The target is a DUF488 domain-containing protein from Bacillales, possibly just one domain of it: MELYTTGYEGELIDQWVEKLRDAGVTVLVDIRERAISRKKGFSKTALRNQLEANDISYLHYRDLGSPSEIRKKLMRDKDYISFFEQYNQHLNDQEEKLRELATILEHEKACLMCFEKNHRQCHRSAVVERLEKIYPGEVRVEHL

The starting binder is a nanobody (VHH): EVQLVESGGGLVQAGGSLRLSCVASGIKLRFHLMAWYRQPPGNERDWVATIFARVLWYADSVKGRFTVSRDNAKNTLYLQMNSLEPEDTATYYCWDEFLDIWGQGTLVTVSS

In silico complex, binder last:
């Protein structure tokens, strides 16, 4: 299974979508708890329209988002160890969604999307690690 | 304006087949997660099948008997129902996940 990840921090929508198309991404999986952004083009409806214009399907997996309570705590204290501990507890309840994602990866080149530029500071890295645990040796990841 | 219109329901004998259609306007089905649900008389809506991109999912109760498919040129979602049983009697609905909208439904009655 090939899995891509990306953030949109510091990016413009046109160039960001072109990056996905050039990588051959066919499905964008939005793992933000809320698909809303002040950055032009990155709220749910606008984002979907841009992706569809480039033959990329869009899916919002809000249950894979980092809960706002732990995200707000991280913003105050910058404690990534605690953040990932709490987010991984959240993921324990998401096995069905993670298996749905794995099924998509069997047929599509999918990319997980969240805000942060650095994937090591984003819950998308925890999703990747959990998929690697559930499907050992089967997941190949590229951070765009 | 977005609309989903189901058709193809009717009365069929047990063991028979029926093909349901859901015609969409105002969206391109090929990019959306679409599903079929059914509501048996006096019961809640039950999930039947889902299609997203090239991925298909089926409820255990219909797996091997029902096939969901899509015709992008006609912007139409299909449900092919084979080996029908009286327990398949229900109003069948198509659903668009992104907009959370439903069609009006089409009634399927399977007689024993």
């Amino acid at each position: 299974m090939e899995l891509y990840t990306t953030g949109y921090e510091g990016e413009l929508i046109d160039q960001w979508v072109e990056k996905l198309r050039d990588a051959g991404v066919t499905v964008l999986v939005d793992i933000r708890e809320r698909a809303i952004s002040r950055k032009k083009g990155f709220s749910k409806t606008a984002l979907r329209n841009q992706l569809e214009a480039n033959d990329i399907s869009y899916l919002h997996y809000r249950d894979l988002g980092s809960p706002s309570e732990i995200r707000k705590k991280l913003m105050r204290d910058k404690d990534y160890i605690s953040f990932f501990e709490q987010y991984n507890q959240h993921l324990n309840d998401q096995e069905e969604k993670l298996r749905e994602l794995a099924t998509i990866l069997e047929h599509e080149k999918a990319c997980l999307m969240c805000f942060e530029k650095n994937h090591r500071q984003c819950h998308r890295s925890a999703v990747v690690e959990r998929l690697e645990k559930i499907y050992p040796g089967e997941v190949r990841v590229e951070h765009l | 304006e977005v609309q989903l219109v189901e058709s193809g329901g009717g009365l069929v004998q047990a063991g028979g087949s029926l093909r349901l259609s859901c015609v969409a306007s105002g969206i391109k089905l090929r990019f959306h997660l679409m599903a079929w649900y059914r509501q048996p008389p006096g019961n809640e809506r039950d999930w039947v099948a889902t299609i997203f991109a090239r991925v298909l999912w089926y409820a255990d109760s219909v797996k091997g008997r029902f096939t969901v498919s899509r015709d992008n040129a006609k912007n139409t979602l299909y449900l092919q129902m084979n080996s029908l049983e009286p327990e398949d009697t229900a109003t069948y609905y198509c659903w668009d996940e992104f907009l959370d909208i439903w069609g009006q439904g089409t009634l399927v009655t399977v007689s024993s």

The site spans a strand surface bearing the target's Val27, Ser57, Tyr58 and Leu59, with helices on either side. One flank presents Lys44, Arg48 and Glu52, followed by Asp55 and Ile56 in a loop. The other presents Glu100, Thr103, Ile104 and His107, followed by Glu108 in a loop. Residues are numbered sequentially along each chain, without an antibody numbering scheme.

At the outset, the binder's CDR1 pairs Arg30 with the target's Asp55, lays Phe31 across Glu52, Asp55, Ile56 and Ser57, and rests Leu33 on Leu59. CDR2 covers the strand surface with Phe52 and meets the His107 flank through Ala53, Arg54, Val55 and Trp57. From CDR3, Phe98 leans on the target's Lys44 and Arg48.

The structures are computed, not measured, and every verdict on binding is a prediction from the modeled interface. Each mutant is made from, and compared with, the best design so far, which we call the reference. All swaps are in the binder.

The first mutant combines p.His32Gln in CDR1 with p.Val55Leu in CDR2 and is predicted to bind worse. His32 only grazes the target's Arg48 and Glu52, whereas Gln32 makes a hydrogen bond to Arg48. Leu55 meets the same target residues as valine: Thr103, Ile104 and His107. The binder's Phe98 gains contact with Tyr58, but its Arg54 loses both a salt bridge and a backbone hydrogen bond to Glu108. The longer leucine may nudge its neighbor out of place, although the two swaps cannot be judged separately. Neither is kept.

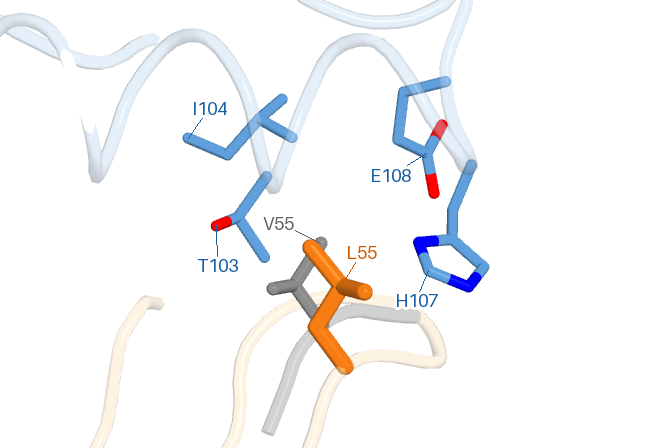
The p.Val55Leu swap, with the old side chain in gray, the new one in orange and the target's Thr103, Ile104, His107 and Glu108 in blue. Dashes in these pictures mark polar contacts in a single prediction; the discussion ignores those that don't recur across predictions.

In CDR3, p.Glu97Asp is predicted to be tolerated, scoring about level with the reference. Glutamate just brushes the target's Leu59, and aspartate, with the same charge on a shorter arm, makes no consistent contact. Elsewhere the binder's Phe98 picks up Tyr58, while its Arg54 gives up the backbone hydrogen bond to Glu108. The starting design remains the reference.

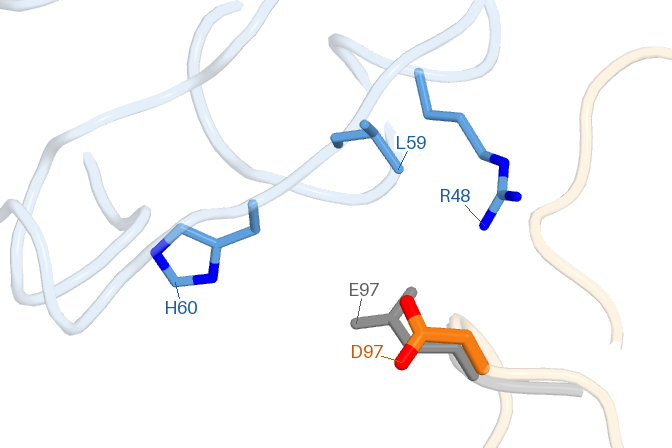
The p.Glu97Asp swap with the target's Arg48, Leu59 and His60.

On its own, p.Val55Gln is predicted to be severely damaging. Valine sits against the target's Thr103, Ile104 and His107, and with glutamine there the complex cannot be modeled with confidence, so there are no new contacts to read. A plausible inference is that this partly nonpolar helix face suits a compact hydrophobic side chain, while a longer one ending in an amide is hard to accommodate. Val55 stays.

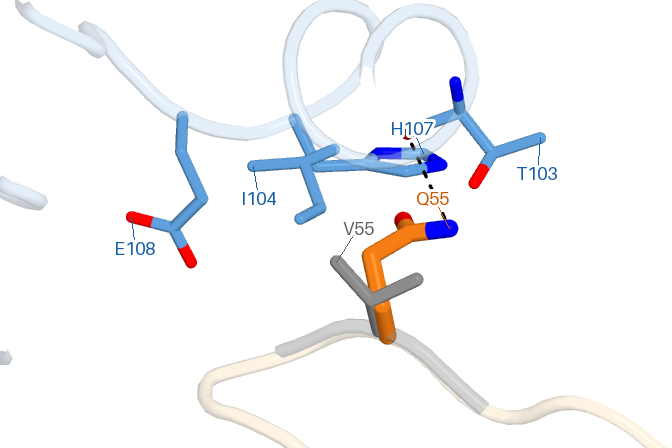
The p.Val55Gln swap beside the target's Thr103, Ile104, His107 and Glu108.

Pairing p.Ala53Leu in CDR2 with p.Leu99Phe in CDR3 is predicted to improve binding. Ala53 touches only the target's Glu108, and leucine reaches Ser57 as well. Leu99 has no lasting partner, but phenylalanine settles against the target's Arg48, whose long side chain and flat guanidinium group are good surfaces for an aromatic ring. The binder's Phe31 also gains a backbone hydrogen bond to Ser57, and its Phe98 reaches Tyr58. These gains seem to outweigh the loss of the Arg54 backbone bond to Glu108 and of the Val55 contact with Ile104. We cannot divide the credit between the swaps, and both enter the new reference.

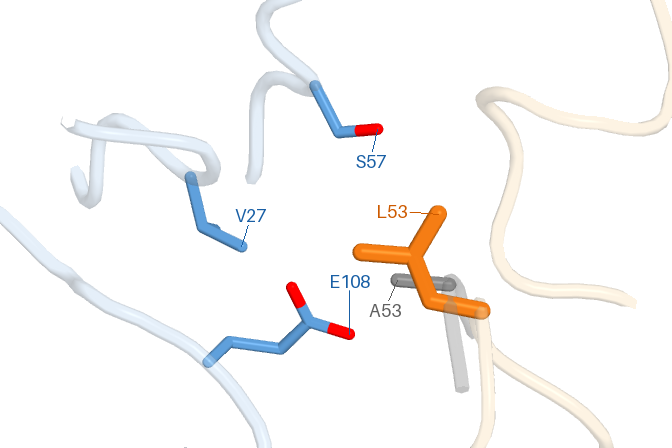
The p.Ala53Leu swap with the target's Val27, Ser57 and Glu108.

With p.Leu33Tyr in CDR1, predicted binding is essentially unchanged. Tyrosine preserves leucine's contact with the target's Leu59 and extends to Glu100, both packing against it and forming a hydrogen bond. An exposed carboxylate is already well served by water, which may be why the added bond brings no clear benefit. The reference keeps Leu33.

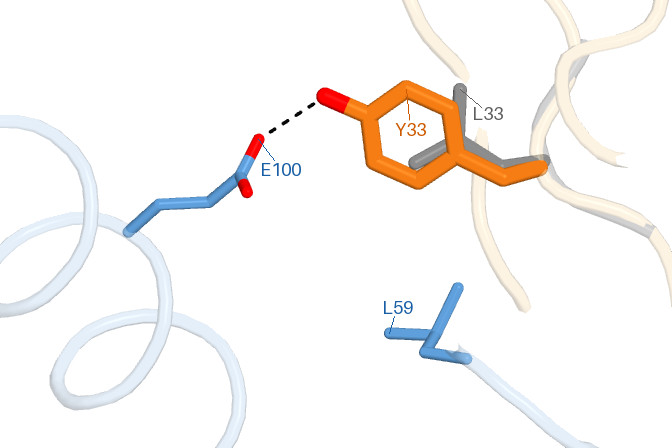
The p.Leu33Tyr swap with the target's Leu59 and Glu100.

One residue along, p.Met34Ile scores above the reference. Neither methionine nor isoleucine has a persistent contact with the target, so the contacts do not explain the result. This position usually points into a nanobody's core, where a stiffer, beta-branched side chain might steady CDR1, but that is conjecture. Ile34 is carried forward.

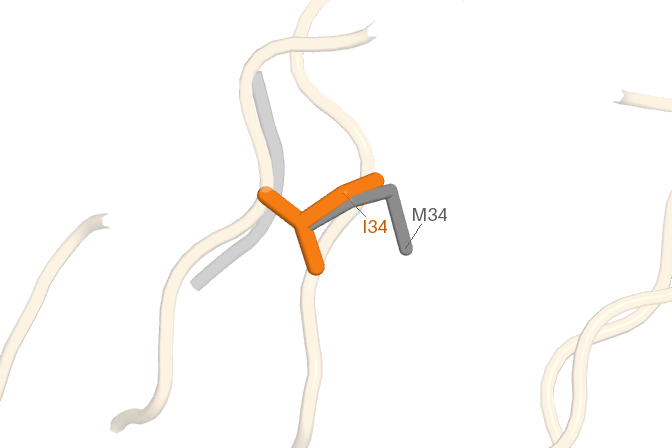
The p.Met34Ile swap, with no target residue near enough to be drawn.

Tried again, now alongside Leu53, Phe99 and Ile34, p.Glu97Asp is predicted to be advantageous. Glutamate lies at the fringe of the target's Leu59 and His60, and aspartate only skims Leu59. Nothing in that small difference accounts for the gain. Since the same swap was neutral in the starting design, its effect appears to depend on the surrounding binder sequence. Asp97 joins the reference.

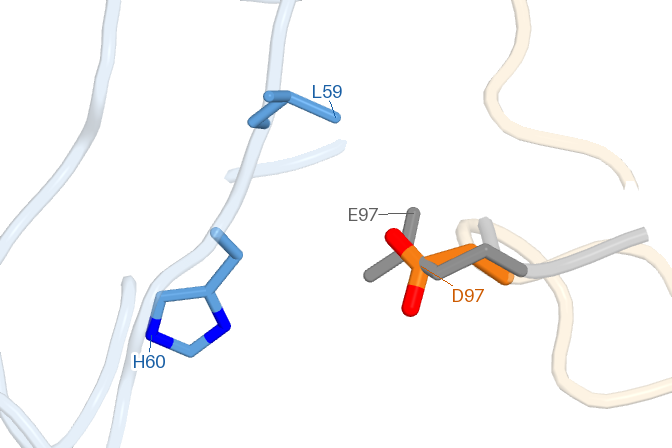
The p.Glu97Asp swap near the target's Leu59 and His60.

Next door, p.Phe98Leu is predicted to impair binding. Leucine still lies against the target's Lys44, Arg48 and Tyr58, and it adds a backbone hydrogen bond to Lys44. The binder's Phe31 also regains contact with Ile56. However, its His32, which in the current reference hydrogen-bonds to Arg48 and Glu52, loses both bonds, and its Leu53 comes off Ser57. An aromatic ring can make cation–π interactions that leucine cannot, and it may also hold the target's Arg48 where His32 can reach it. Phe98 is retained.

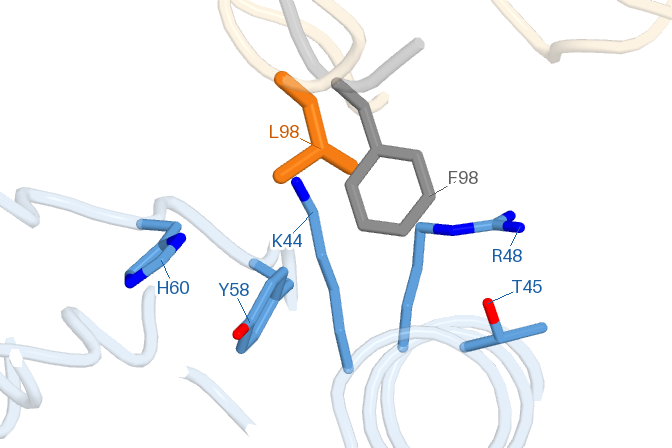
The p.Phe98Leu swap among the target's Lys44, Thr45, Arg48, Tyr58 and His60.

The CDR1 swap p.Lys28Asn scores much like the reference. Neither side chain engages the target in a sustained way, so the positive charge here seems dispensable. The swap is not adopted.

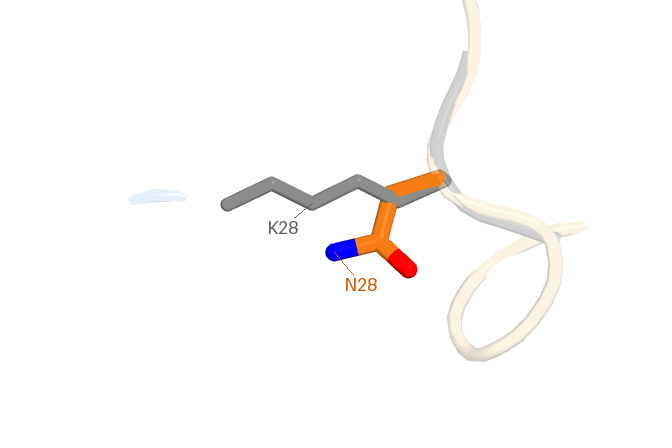
The p.Lys28Asn swap, with no target residue within drawing range.

Together, p.Arg30Leu in CDR1 and p.Phe98Glu in CDR3 are predicted to bind far worse. Arg30 forms a salt bridge with the target's Asp55, and leucine finds nothing to replace it. Glu98 forms salt bridges with the target's Lys44 and Arg48 and still packs against Arg48, but the packing on Lys44 and Tyr58 is gone. So are the hydrogen bonds from the binder's His32 to Arg48 and Glu52, and from its Phe31 backbone to Ser57. Either swap could be the main cause, though the loss of the His32 bonds echoes the leucine mutant at position 98. Matching the target's positive charges is not enough to rescue this pair, and both swaps are dropped.

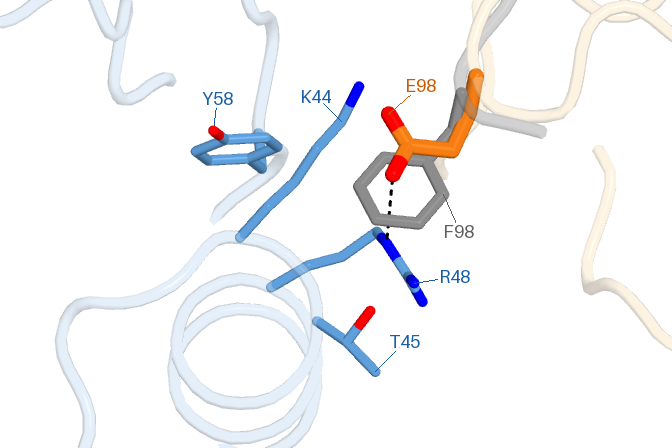
The p.Phe98Glu swap with the target's Lys44, Thr45, Arg48 and Tyr58.

A mutant carrying p.His32Glu in CDR1 and p.Arg54Gly in CDR2 scores below the reference. Histidine can donate and accept hydrogen bonds, which suits the target's oppositely charged Arg48 and Glu52. Glutamate makes a salt bridge with the former but brings a negative charge close to the latter. On the other flank, glycine forfeits Arg54's salt bridge to Glu108 and its hydrogen bond to the His107 backbone. The binder's Phe31 backbone bond and Leu53 contact with Ser57 also disappear. Both swaps have plausible costs that we cannot separate, and neither is kept.

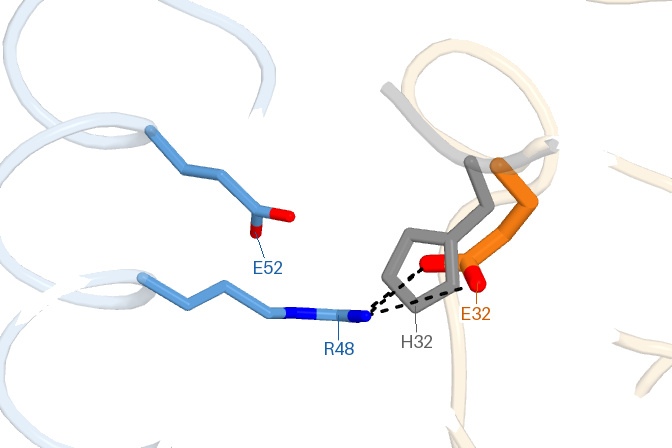
The p.His32Glu swap with the target's Arg48 and Glu52.

At the center of the interface, p.Phe52Trp in CDR2 is predicted to impair binding severely. In the reference, phenylalanine nestles among the target's Val27, Ser57, Leu59 and Ile104. With tryptophan, no reliable binding arrangement emerges. Both residues are aromatic, so the likely problem is fit: the larger indole may be too much for this mostly hydrophobic patch. Phe52 stays.

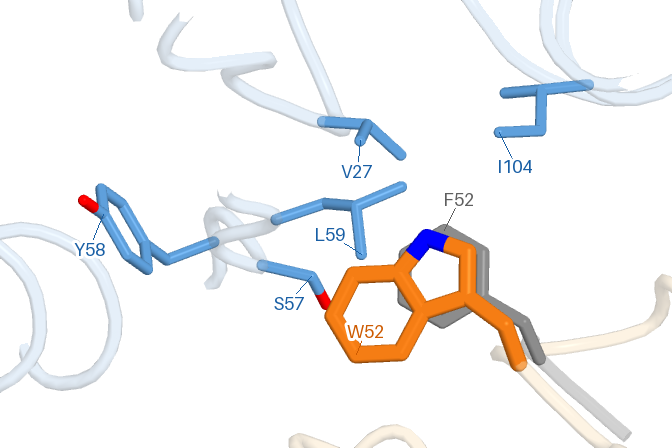
The p.Phe52Trp swap among the target's Val27, Ser57, Tyr58, Leu59 and Ile104.

Back in CDR1, p.Leu33Lys is predicted to be tolerated, with no clear gain or loss. Lysine's aliphatic stem maintains the contact with the target's Leu59, and its amino group forms a salt bridge with Glu100. It also comes close to the target's Lys97, so attraction and repulsion may roughly cancel. The reference is unchanged.

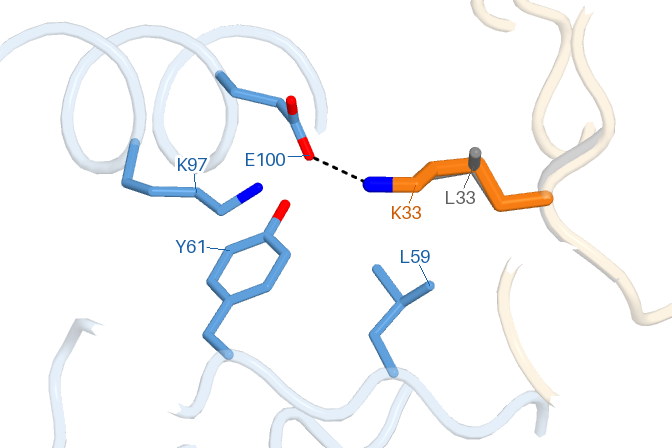
The p.Leu33Lys swap with the target's Leu59, Tyr61, Lys97 and Glu100.

Adding a hydroxyl to CDR1 through p.Phe31Tyr makes little difference to predicted binding. Tyrosine keeps the packing against the target's Glu52 and Asp55 and the backbone hydrogen bond to Ser57. It gains a hydrogen bond to Asp55 but no longer packs on Ser57, which looks like an even trade. Phe31 remains.

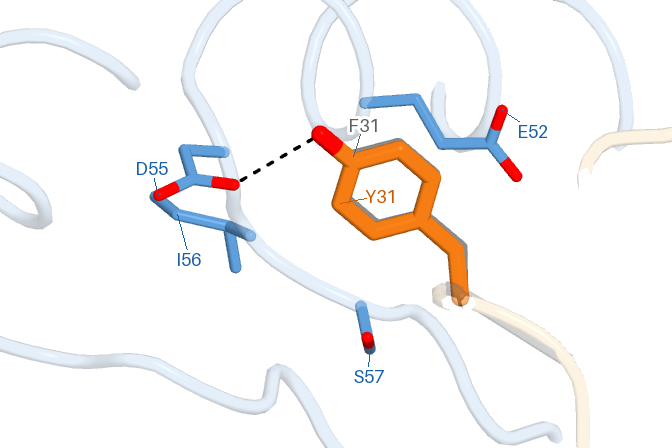
The p.Phe31Tyr swap with the target's Glu52, Asp55, Ile56 and Ser57.

The conservative p.Ile27Leu, also in CDR1, scores on a par with the reference. Both isomers make only glancing contact with the target's Arg48, so their different branching probably matters little to the interface. Ile27 is left in place.

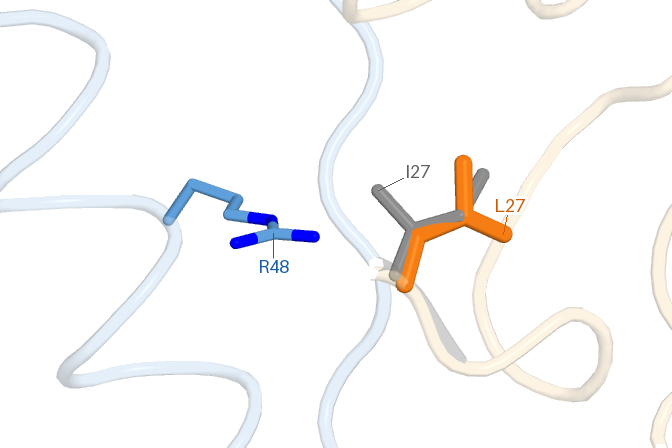
The p.Ile27Leu swap near the target's Arg48.

For p.Leu33Phe, the predicted effect is neutral. The ring covers the target's Leu59, as leucine does, and extends to Glu100. Tyrosine, lysine and phenylalanine thus all reach Glu100 without a clear benefit, which suggests that this position has room to spare and little to gain from that residue. Leu33 stays.

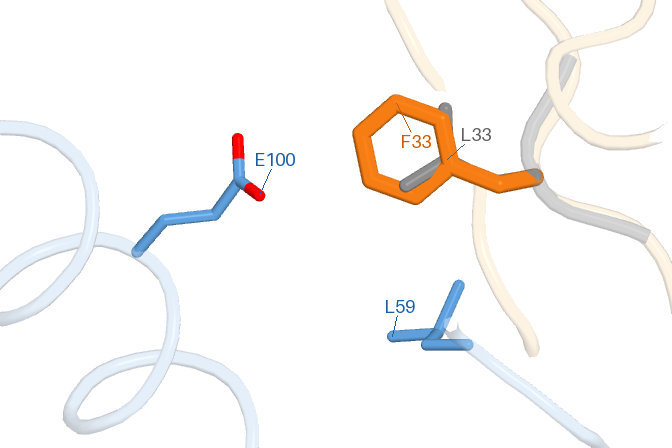
The p.Leu33Phe swap with the target's Leu59 and Glu100.

The best design overall carries p.Met34Ile, p.Ala53Leu, p.Glu97Asp and p.Leu99Phe. It is predicted to bind far better than the starting nanobody, and its interface is modeled with confidence.

Its sequence is: EVQLVESGGGLVQAGGSLRLSCVASGIKLRFHLIAWYRQPPGNERDWVATIFLRVLWYADSVKGRFTVSRDNAKNTLYLQMNSLEPEDTATYYCWDDFFDIWGQGTLVTVSS

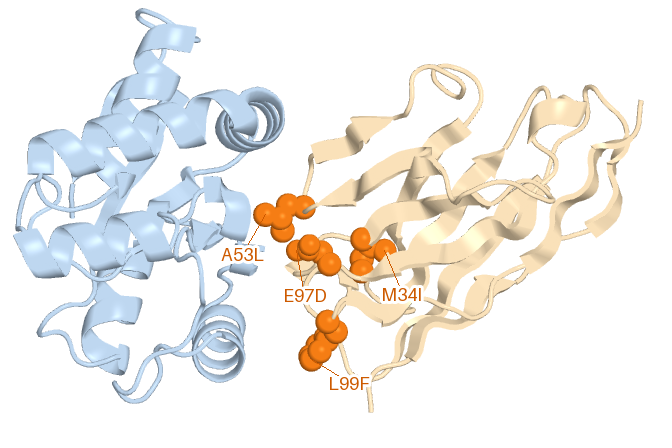
The whole final complex, with the target in pale blue, the binder in pale orange and the side chains that differ from the start as orange spheres.

For this target, the predictions favor closely fitted nonpolar side chains in CDR2. The binder's Phe52 belongs on the patch formed by the target's Val27, Ser57, Leu59 and Ile104, with a compact Val55 against His107. Trp57, never varied, covers Glu100, Thr103 and Ile104. On the basic flank, the models prefer an aromatic binder residue at 98, against Lys44, Arg48 and Tyr58. Phe99 on Arg48 and Leu53 on Ser57 and Glu108 are favored as a pair.

Around this packing, the best model places the binder's Arg30 opposite Asp55, its Arg54 opposite Glu108 and the His107 backbone, and its His32 between Arg48 and Glu52. These are sensible to preserve, although each was changed only alongside another swap. The binder's Ile34 and, in this background, Asp97 are favored for reasons the contacts leave open. Position 31 accepts phenylalanine or tyrosine, position 33 accepts varied side chains that still cover Leu59, and the swaps tried at 27 and 28 hardly matter. The predictions argue against enlarging Phe52, putting a longer polar residue at 55, giving up the ring at 98, or assuming that an extra hydrogen bond or salt bridge will improve binding by itself.